Nanobody substitutions against a bacterial UPF0235 protein

The target is the bacterial UPF0235 protein UR26_C0008G0009, and the binder is a nanobody.

Target sequence: MAVIFEVKVVPSSGCNKWVMDKSGKLKCYLKSAPERGLANYELISLIAKALKLTKMDVEIVSGQTSRNKKVKVLADIKLSDILEKLGVKDIDLGRQGNILG

Starting nanobody: DVQLVESGGGLVQAGGSLGLSCAASGTTRIPYAMGWYRQAPGKQREMVATSFSNGGTEYADSAKGRFTISRDNAKNTVYLQMNSLKPEDTAVYYCNYLLQLGPGFFEEYWGQGTQVTVSS

Folding the sequences together gives this model.
Amino acid sequence: MAVIFEVKVVPSSGCNKWVMDKSGKLKCYLKSAPERGLANYELISLIAKALKLTKMDVEIVSGQTSRNKKVKVLADIKLSDILEKLGVKDIDLGRQGNILG
Amino acid sequence: DVQLVESGGGLVQAGGSLGLSCAASGTTRIPYAMGWYRQAPGKQREMVATSFSNGGTEYADSAKGRFTISRDNAKNTVYLQMNSLKPEDTAVYYCNYLLQLGPGFFEEYWGQGTQVTVSS
């Protein structure tokens, strides 16, 4: 059993963080520049570290040269646990617009 | 627990036909995608055919015109009709299910595989 999820990456940011966008899609802010390979390596490393997996258990299965990526995680882990361990935060759009503050 | 059980594999002569089926248990949900992959000795597992919940299908080039995927949502079962079989089609055939957890999130399940052997 594996979990596959879509991630939109935002490279060259000042921090690493995970947020959910207004459509429910996961975003990952990366410190690495957008050059191919650097951002991908950081993304895999962040996911593996957060989920306490090895890098061999985390694979980008599509979007190697795109900001919109699909990631496969070889683990029997619930979606809610993935989101918790990644530290996913809500973003300021969509549903959060009702609680601006 | 979701379990996938393949059936219909076996030995067939080149030019012959074979029907595979895969039944899912442990879920009443209609999967986002269900399909067939195969792996020959010493090769990587490859997609053969995929049936999507919206009615769409996708075939590998090697399968187009010879193989037909279909599904029965009431039985949570996917079928692969394989015609005009060639020795190159010899492989273990695996059933694959993608259950959607949310926008952009899927659980992937595999069956144990069924051997298809095409003799010349």
């Amino acid at each position: 059993m594996a979990v596959i999820f879509e991630v939109k990456v935002v490279p060259s940011s000042g921090c690493n963080k995970w947020v959910m966008d207004k459509s429910g899609k996961l975003k990952c802010y990366l410190k690495s520049a957008p050059e191919r390979g650097l951002a991908n390596y950081e993304l895999i490393s962040l996911i593996a570290k957060a989920l306490k997996l090895t890098k061999m258990d985390v694979e980008i299965v599509s979007g190697q040269t795109s900001r919109n990526k699909k990631v496969k995680v070889l683990a029997d882990i619930k979606l809610s646990d993935i989101l918790e361990k990644l530290g996913v935060k809500d973003i300021d759009l969509g549903r959060q617009g009702n609680i601006l503050g | 627990d979701v379990q996938l059980v393949e059936s219909g594999g076996g030995l067939v002569q080149a030019g012959g036909s074979l029907g595979l089926s895969c039944a899912a248990s442990g879920t009443t949900r209609i999967p986002y995608a269900m399909g067939w992959y195969r792996q020959a000795p010493g090769k990587q597992r490859e997609m053969v055919a995929t049936s999507f919940s919206n009615g769409g299908t996708e075939y590998a080039d090697s399968a187009k015109g010879r193989f037909t995927i279909s599904r029965d949502n009431a039985k949570n079962t996917v079928y692969l009709q394989m015609n005009s079989l060639k020795p190159e089609d010899t492989a273990v055939y695996y059933c694959n299910y993608l259950l959607q957890l949310g926008p952009g999130f899927f659980e992937e399940y595999w069956g144990q595989g069924t051997q298809v052997t095409v003799s010349s």

The site comprises the target's N-terminal strand and the surface beside it, including a helix that carries L79 and L83. The nanobody meets it with its CDR3 loop. Numbering is sequential along each chain rather than by an antibody scheme. All structures and outcomes here are computed, not measured in an assay.

Each variant is compared with the parent sequence, meaning the best design so far. Substituted positions always belong to the nanobody, and the residues they touch belong to the target.

Variant 1. What binding outcome is expected from E to K at position 107 with Y to F at position 109? In the parent, E107 grazes the target's A2 and Y109 rests against M1. Result: Likely much impaired, so the parent stays. No reliable pose emerges. The charge reversal or the lost hydroxyl could be responsible, and this variant cannot separate them.

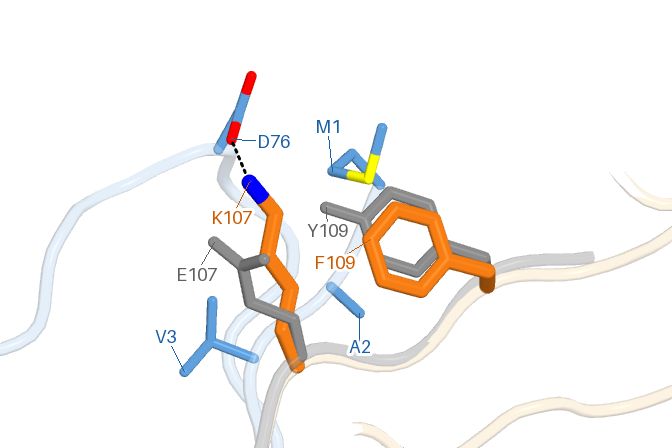
E to K at 107 and Y to F at 109 near target M1, A2, V3 and D76, with old side chains gray, new ones orange and target residues blue. The close-ups each come from a single predicted structure, whose polar contacts are dashed; a bond that most other predictions lack is treated as absent in the text.

Variant 2. What is the effect of G to A at position 102 with F to W at position 106? G102 has no lasting contact, while F106 lies against I4 and shares a backbone hydrogen bond with it. Result: Favourable; predicted binding improves, and both substitutions are kept. W106 retains the I4 contacts and also reaches E6 and K70, although the binder's F105 loses touch with L83. A102 still has no regular partner. The larger ring plausibly covers more of the strand, but the two changes are not separated here.

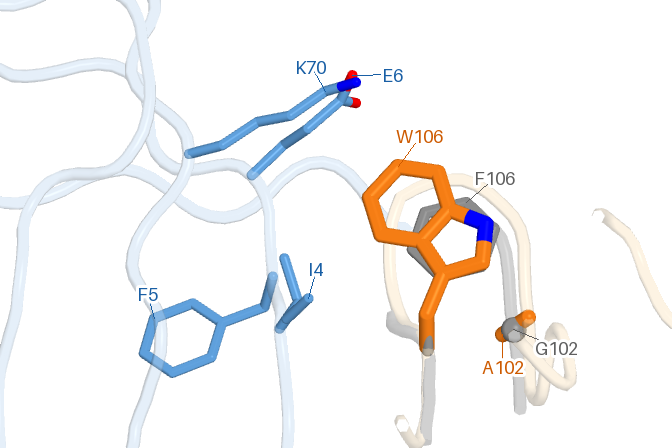
F to W at 106 and G to A at 102, with target I4, F5, E6 and K70.

Variant 3. Is predicted binding worse or better with L to G at position 101? L101 sits against L79 on the target's helix. Result: Far worse, and the parent stands. The model finds no dependable pose. Glycine removes a hydrophobic contact and makes the loop more flexible, and either could be costly.

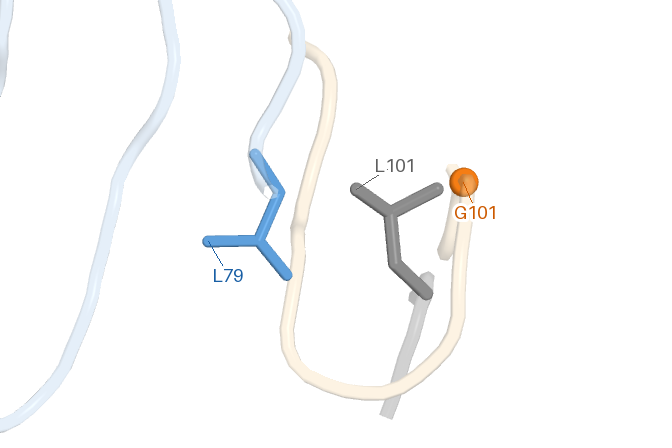
L to G at 101, overlaid on the parent's pose beside target L79.

Variant 4. How is E to A at position 107 expected to compare with the parent? E107 only brushes A2 and V3. Result: Likely improved, and this becomes the parent. A107 lightly touches M1 and A2, and the binder's F105 regains L83. Removing a charge that has no evident partner may let the loop settle against this largely nonpolar stretch.

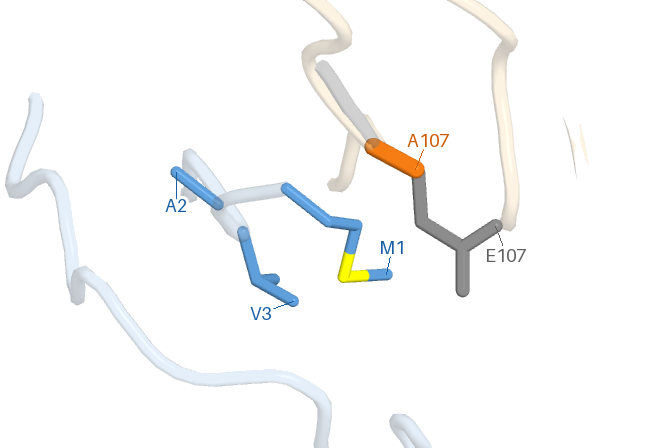
E to A at 107, with target M1, A2 and V3.

Variant 5. What is the combined effect of G to D at position 104, F to Q at 105, A to G at 107 and E to D at 108? G104 forms a backbone hydrogen bond with E6, F105 nestles among F5, M20, L26, L79 and L83, and A107 skims M1 and A2. E108 bonds to the backbone of A2, lies against I4 and forms a salt bridge with K72. Result: Strongly unfavourable; predicted binding suffers, and nothing is kept. No credible pose is found. A polar glutamine in a hydrophobic pocket is one suspect, but any of the four could contribute.

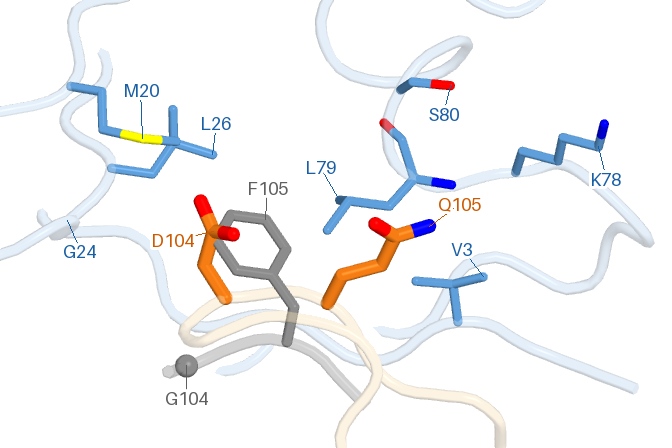
F to Q at 105 and G to D at 104, overlaid on the parent's pose near target M20, G24, L26 and L79.

Variant 6. Is modelled binding worse or better with P to A at position 31, M to W at 34, G to Y at 104 and Y to F at 109? P31 and M34, in CDR1, make no lasting target contact. G104 has its backbone bond to E6, and Y109 rests on M1. Result: Better, and all four carry forward. Y104 keeps the bond and lays its side chain against E6, S23, G24 and K25, while the binder's W106 gains F5. F109 still meets M1, and the CDR1 positions stay clear of the target. The tyrosine's added surface is a plausible cause, though it is not isolated here.

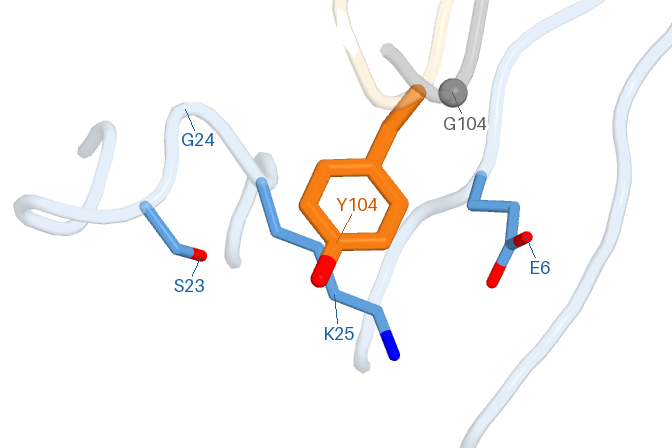
G to Y at 104, with target E6, S23, G24 and K25.

Variant 7. What binding outcome is expected from F to H at position 105? F105 occupies the pocket formed by F5, M20, L26, L79 and L83. Result: Likely much impaired, so the parent is retained. The complex has no trustworthy pose. Histidine is aromatic but smaller and more polar, and its nitrogens probably lack partners in this greasy pocket.

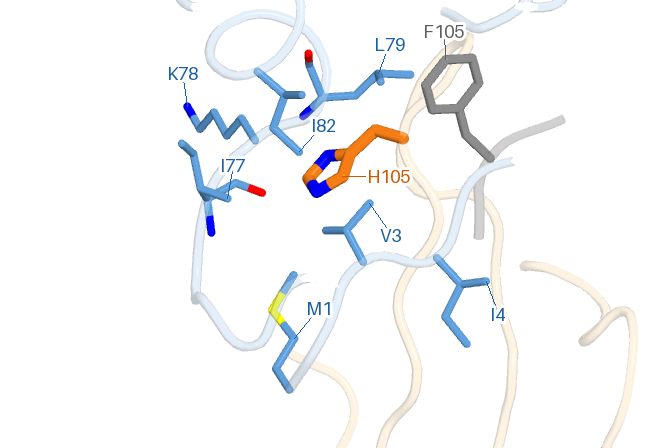
F to H at 105, overlaid on the parent's pose near target V3, I4, L79 and I82.

Variant 8. What is the effect of W to I at position 106 with E to F at position 108? W106 covers I4, F5 and E6 and bonds to the backbone of I4. E108 touches A2 and I4 and pairs with K72. Result: Strongly unfavourable in the prediction, and both are dropped. No pose is placed with confidence. The variant gives up a broad ring and a complementary charge together, so their shares of the loss are unknown.

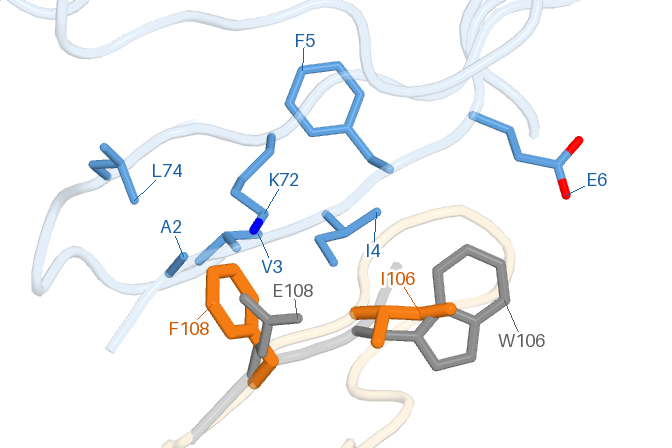
W to I at 106 and E to F at 108, overlaid on the parent's pose near target A2, I4, F5, E6 and K72.

Variant 9. Is predicted binding worse or better with L to I at position 98 and F to L at position 105? L98 just grazes I4, and F105 fills the hydrophobic pocket. Result: Far worse, leaving the parent in place. There is no reliable pose. Leucine may fill the pocket poorly, though the altered branching at 98 could also matter.

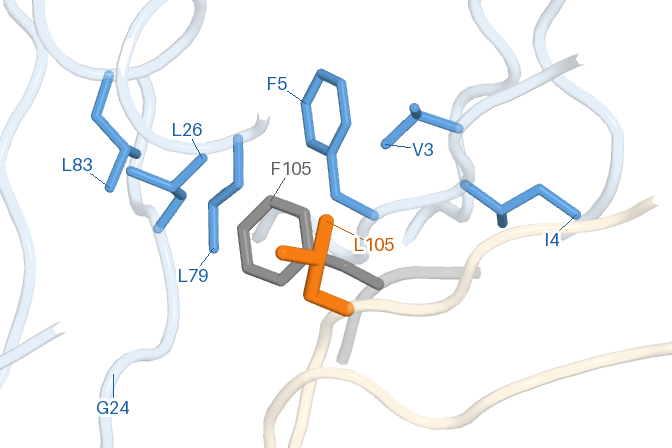
F to L at 105, with target F5, L26, L79 and L83.

Variant 10. How is L to Y at position 101 with F to Y at position 105 expected to fare? Both parent residues touch L79, and F105 also meets F5, M20, L26 and L83. Result: Likely impaired, and neither is adopted. Y101 only skims V3 and L79. Y105 holds F5, L26 and L79 but loses M20 and L83. Its hydroxyl may keep the ring from seating fully, although the looser contact at 101 could equally explain the decline.

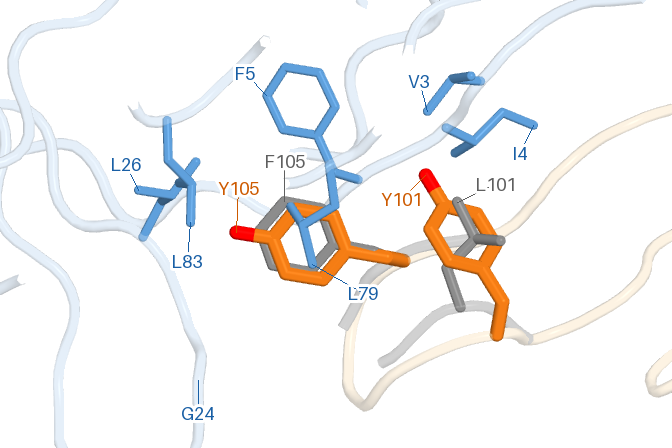
F to Y at 105 and L to Y at 101, with target V3, F5, L26, L79 and L83.

Variant 11. What is the effect of Y to N at position 104? Y104 bonds to the backbone of E6 and lies across E6, S23, G24 and K25. Result: Strongly unfavourable; computed binding suffers, and tyrosine stays. N104 preserves the E6 contacts but no longer reaches S23, G24 or K25. This suggests that the ring's coverage adds something the backbone bond cannot supply.

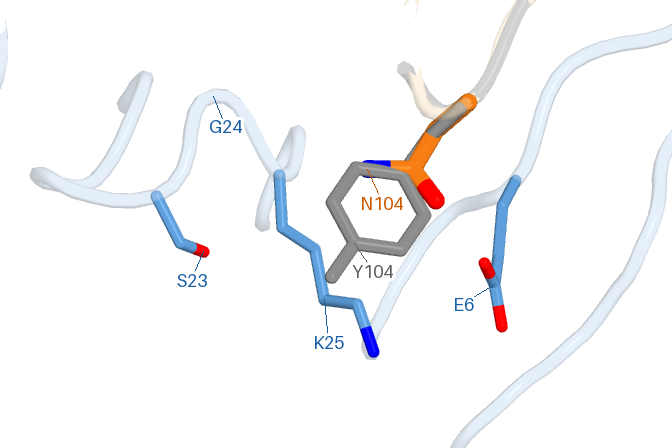
Y to N at 104, with target E6, S23, G24 and K25.

Variant 12. Is predicted binding worse or better with A to D at position 107? A107 lightly touches M1 and A2. Result: Far worse, so alanine remains. D107 brushes A2 and V3, and the binder's E108 gains packing against A2, so the contacts alone do not explain the drop. Since alanine also outdoes glutamate, an unpaired negative charge is probably unwelcome here.

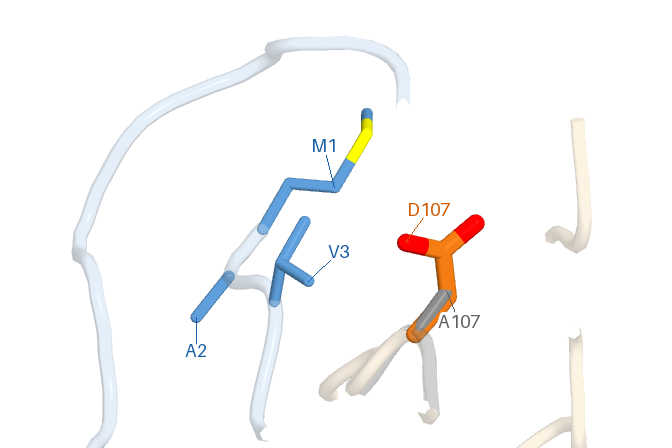
A to D at 107, with target M1, A2 and V3.

Variant 13. What binding outcome is expected from E to A at position 108? E108 has a backbone bond to A2, a contact with I4 and a salt bridge to K72. Result: Likely much impaired, and the parent is unchanged. A108 keeps the A2 bond and the I4 contact, which points to the missing salt bridge as the cause. Unlike an acid at 107, the glutamate here has a positive partner.

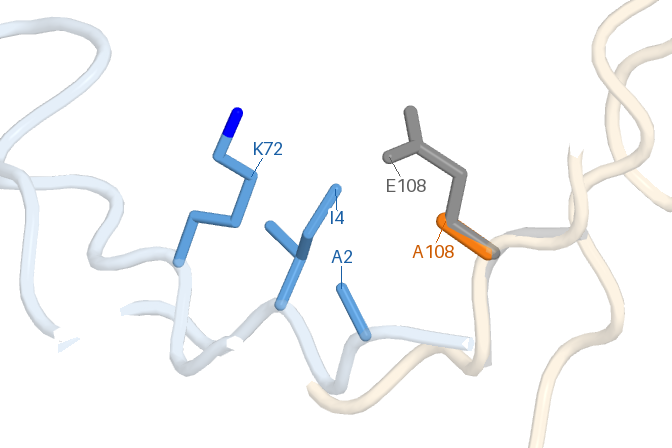
E to A at 108, with target A2, I4 and K72.

Variant 14. What is the effect of F to M at position 105? F105 contacts F5, M20, L26, L79 and L83. Result: Strongly unfavourable for predicted binding, so it is set aside. M105 keeps F5 and L79 but trades M20, L26 and L83 for V3 and I82, and the binder's W106 loses F5. The flexible chain seems to settle differently from a flat, rigid ring.

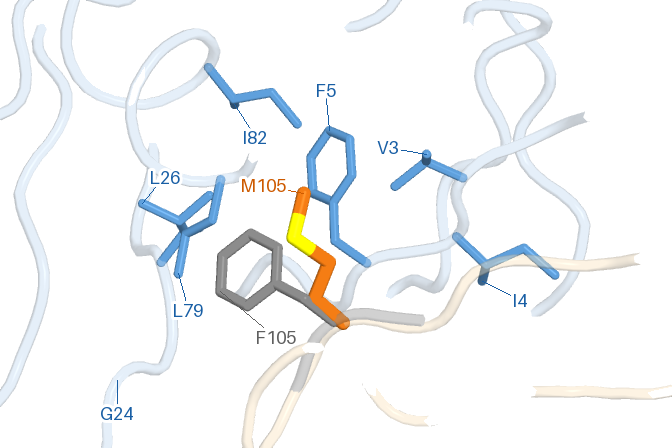
F to M at 105, with target V3, F5, L26, L79 and I82.

Variant 15. Is modelled binding worse or better with F to L at position 105 alone? The parent's F105 sits in its pocket between strand and helix. Result: Far worse, and phenylalanine stays. No dependable pose appears, so this substitution is enough to account for the loss in variant 9. The pocket apparently needs size and shape as well as hydrophobicity.

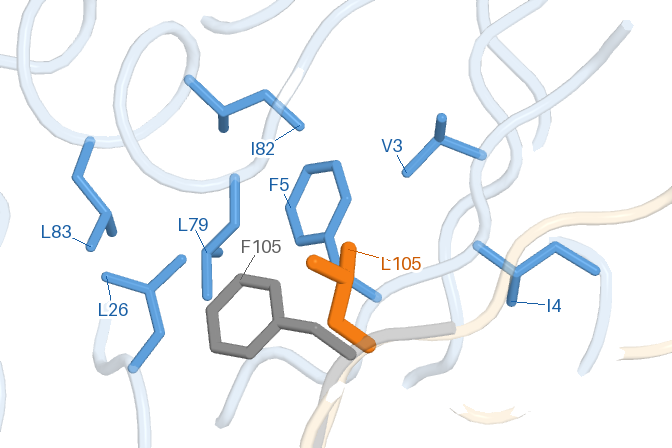
F to L at 105, with target F5, L26, L79, I82 and L83.

Variant 16. How is W to F at position 106 expected to compare with the parent? W106 bonds to the backbone of I4 and spreads over I4, F5 and E6. Result: Likely much impaired, so tryptophan is kept. F106 retains the hydrogen bond but loses the side-chain packing. This supports the inference that the larger ring drives the gain in variant 2.

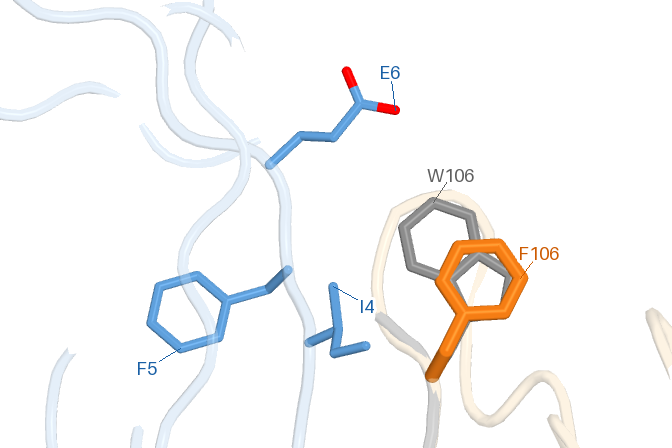
W to F at 106, with target I4, F5 and E6.

The best design overall is variant 6, which is predicted to bind far better than the start and has a confidently modelled interface. It carries A31, W34, A102, Y104, W106, A107 and F109. In its final model, A102 also touches the target's L100.

Final nanobody: DVQLVESGGGLVQAGGSLGLSCAASGTTRIAYAWGWYRQAPGKQREMVATSFSNGGTEYADSAKGRFTISRDNAKNTVYLQMNSLKPEDTAVYYCNYLLQLAPYFWAEFWGQGTQVTVSS

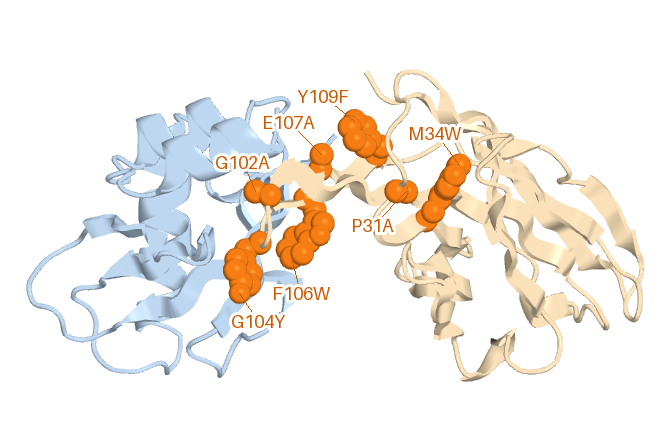
The whole final complex, with the target pale blue, the binder pale orange and side chains that differ from the start as orange spheres.

What does this target want from a binder? The predictions favour a CDR3 that runs along the N-terminal strand, with binder positions 104, 106 and 108 forming backbone hydrogen bonds to the target's E6, I4 and A2. Those bonds survive in several poorer variants, so the side chains matter too. The preferred ones are phenylalanine at 105 for the hydrophobic pocket, tryptophan at 106 over the strand, tyrosine at 104 against S23 to K25, and glutamate at 108 opposite K72. Leucine at 101 suits the target's L79, and a small, uncharged alanine suits 107. The separate contributions of binder positions 31, 34, 102 and 109 remain unresolved.

The predictions argue against polar or aliphatic replacements at 105, smaller side chains at 101, 104 or 106, an acid at 107, and removing the acid at 108.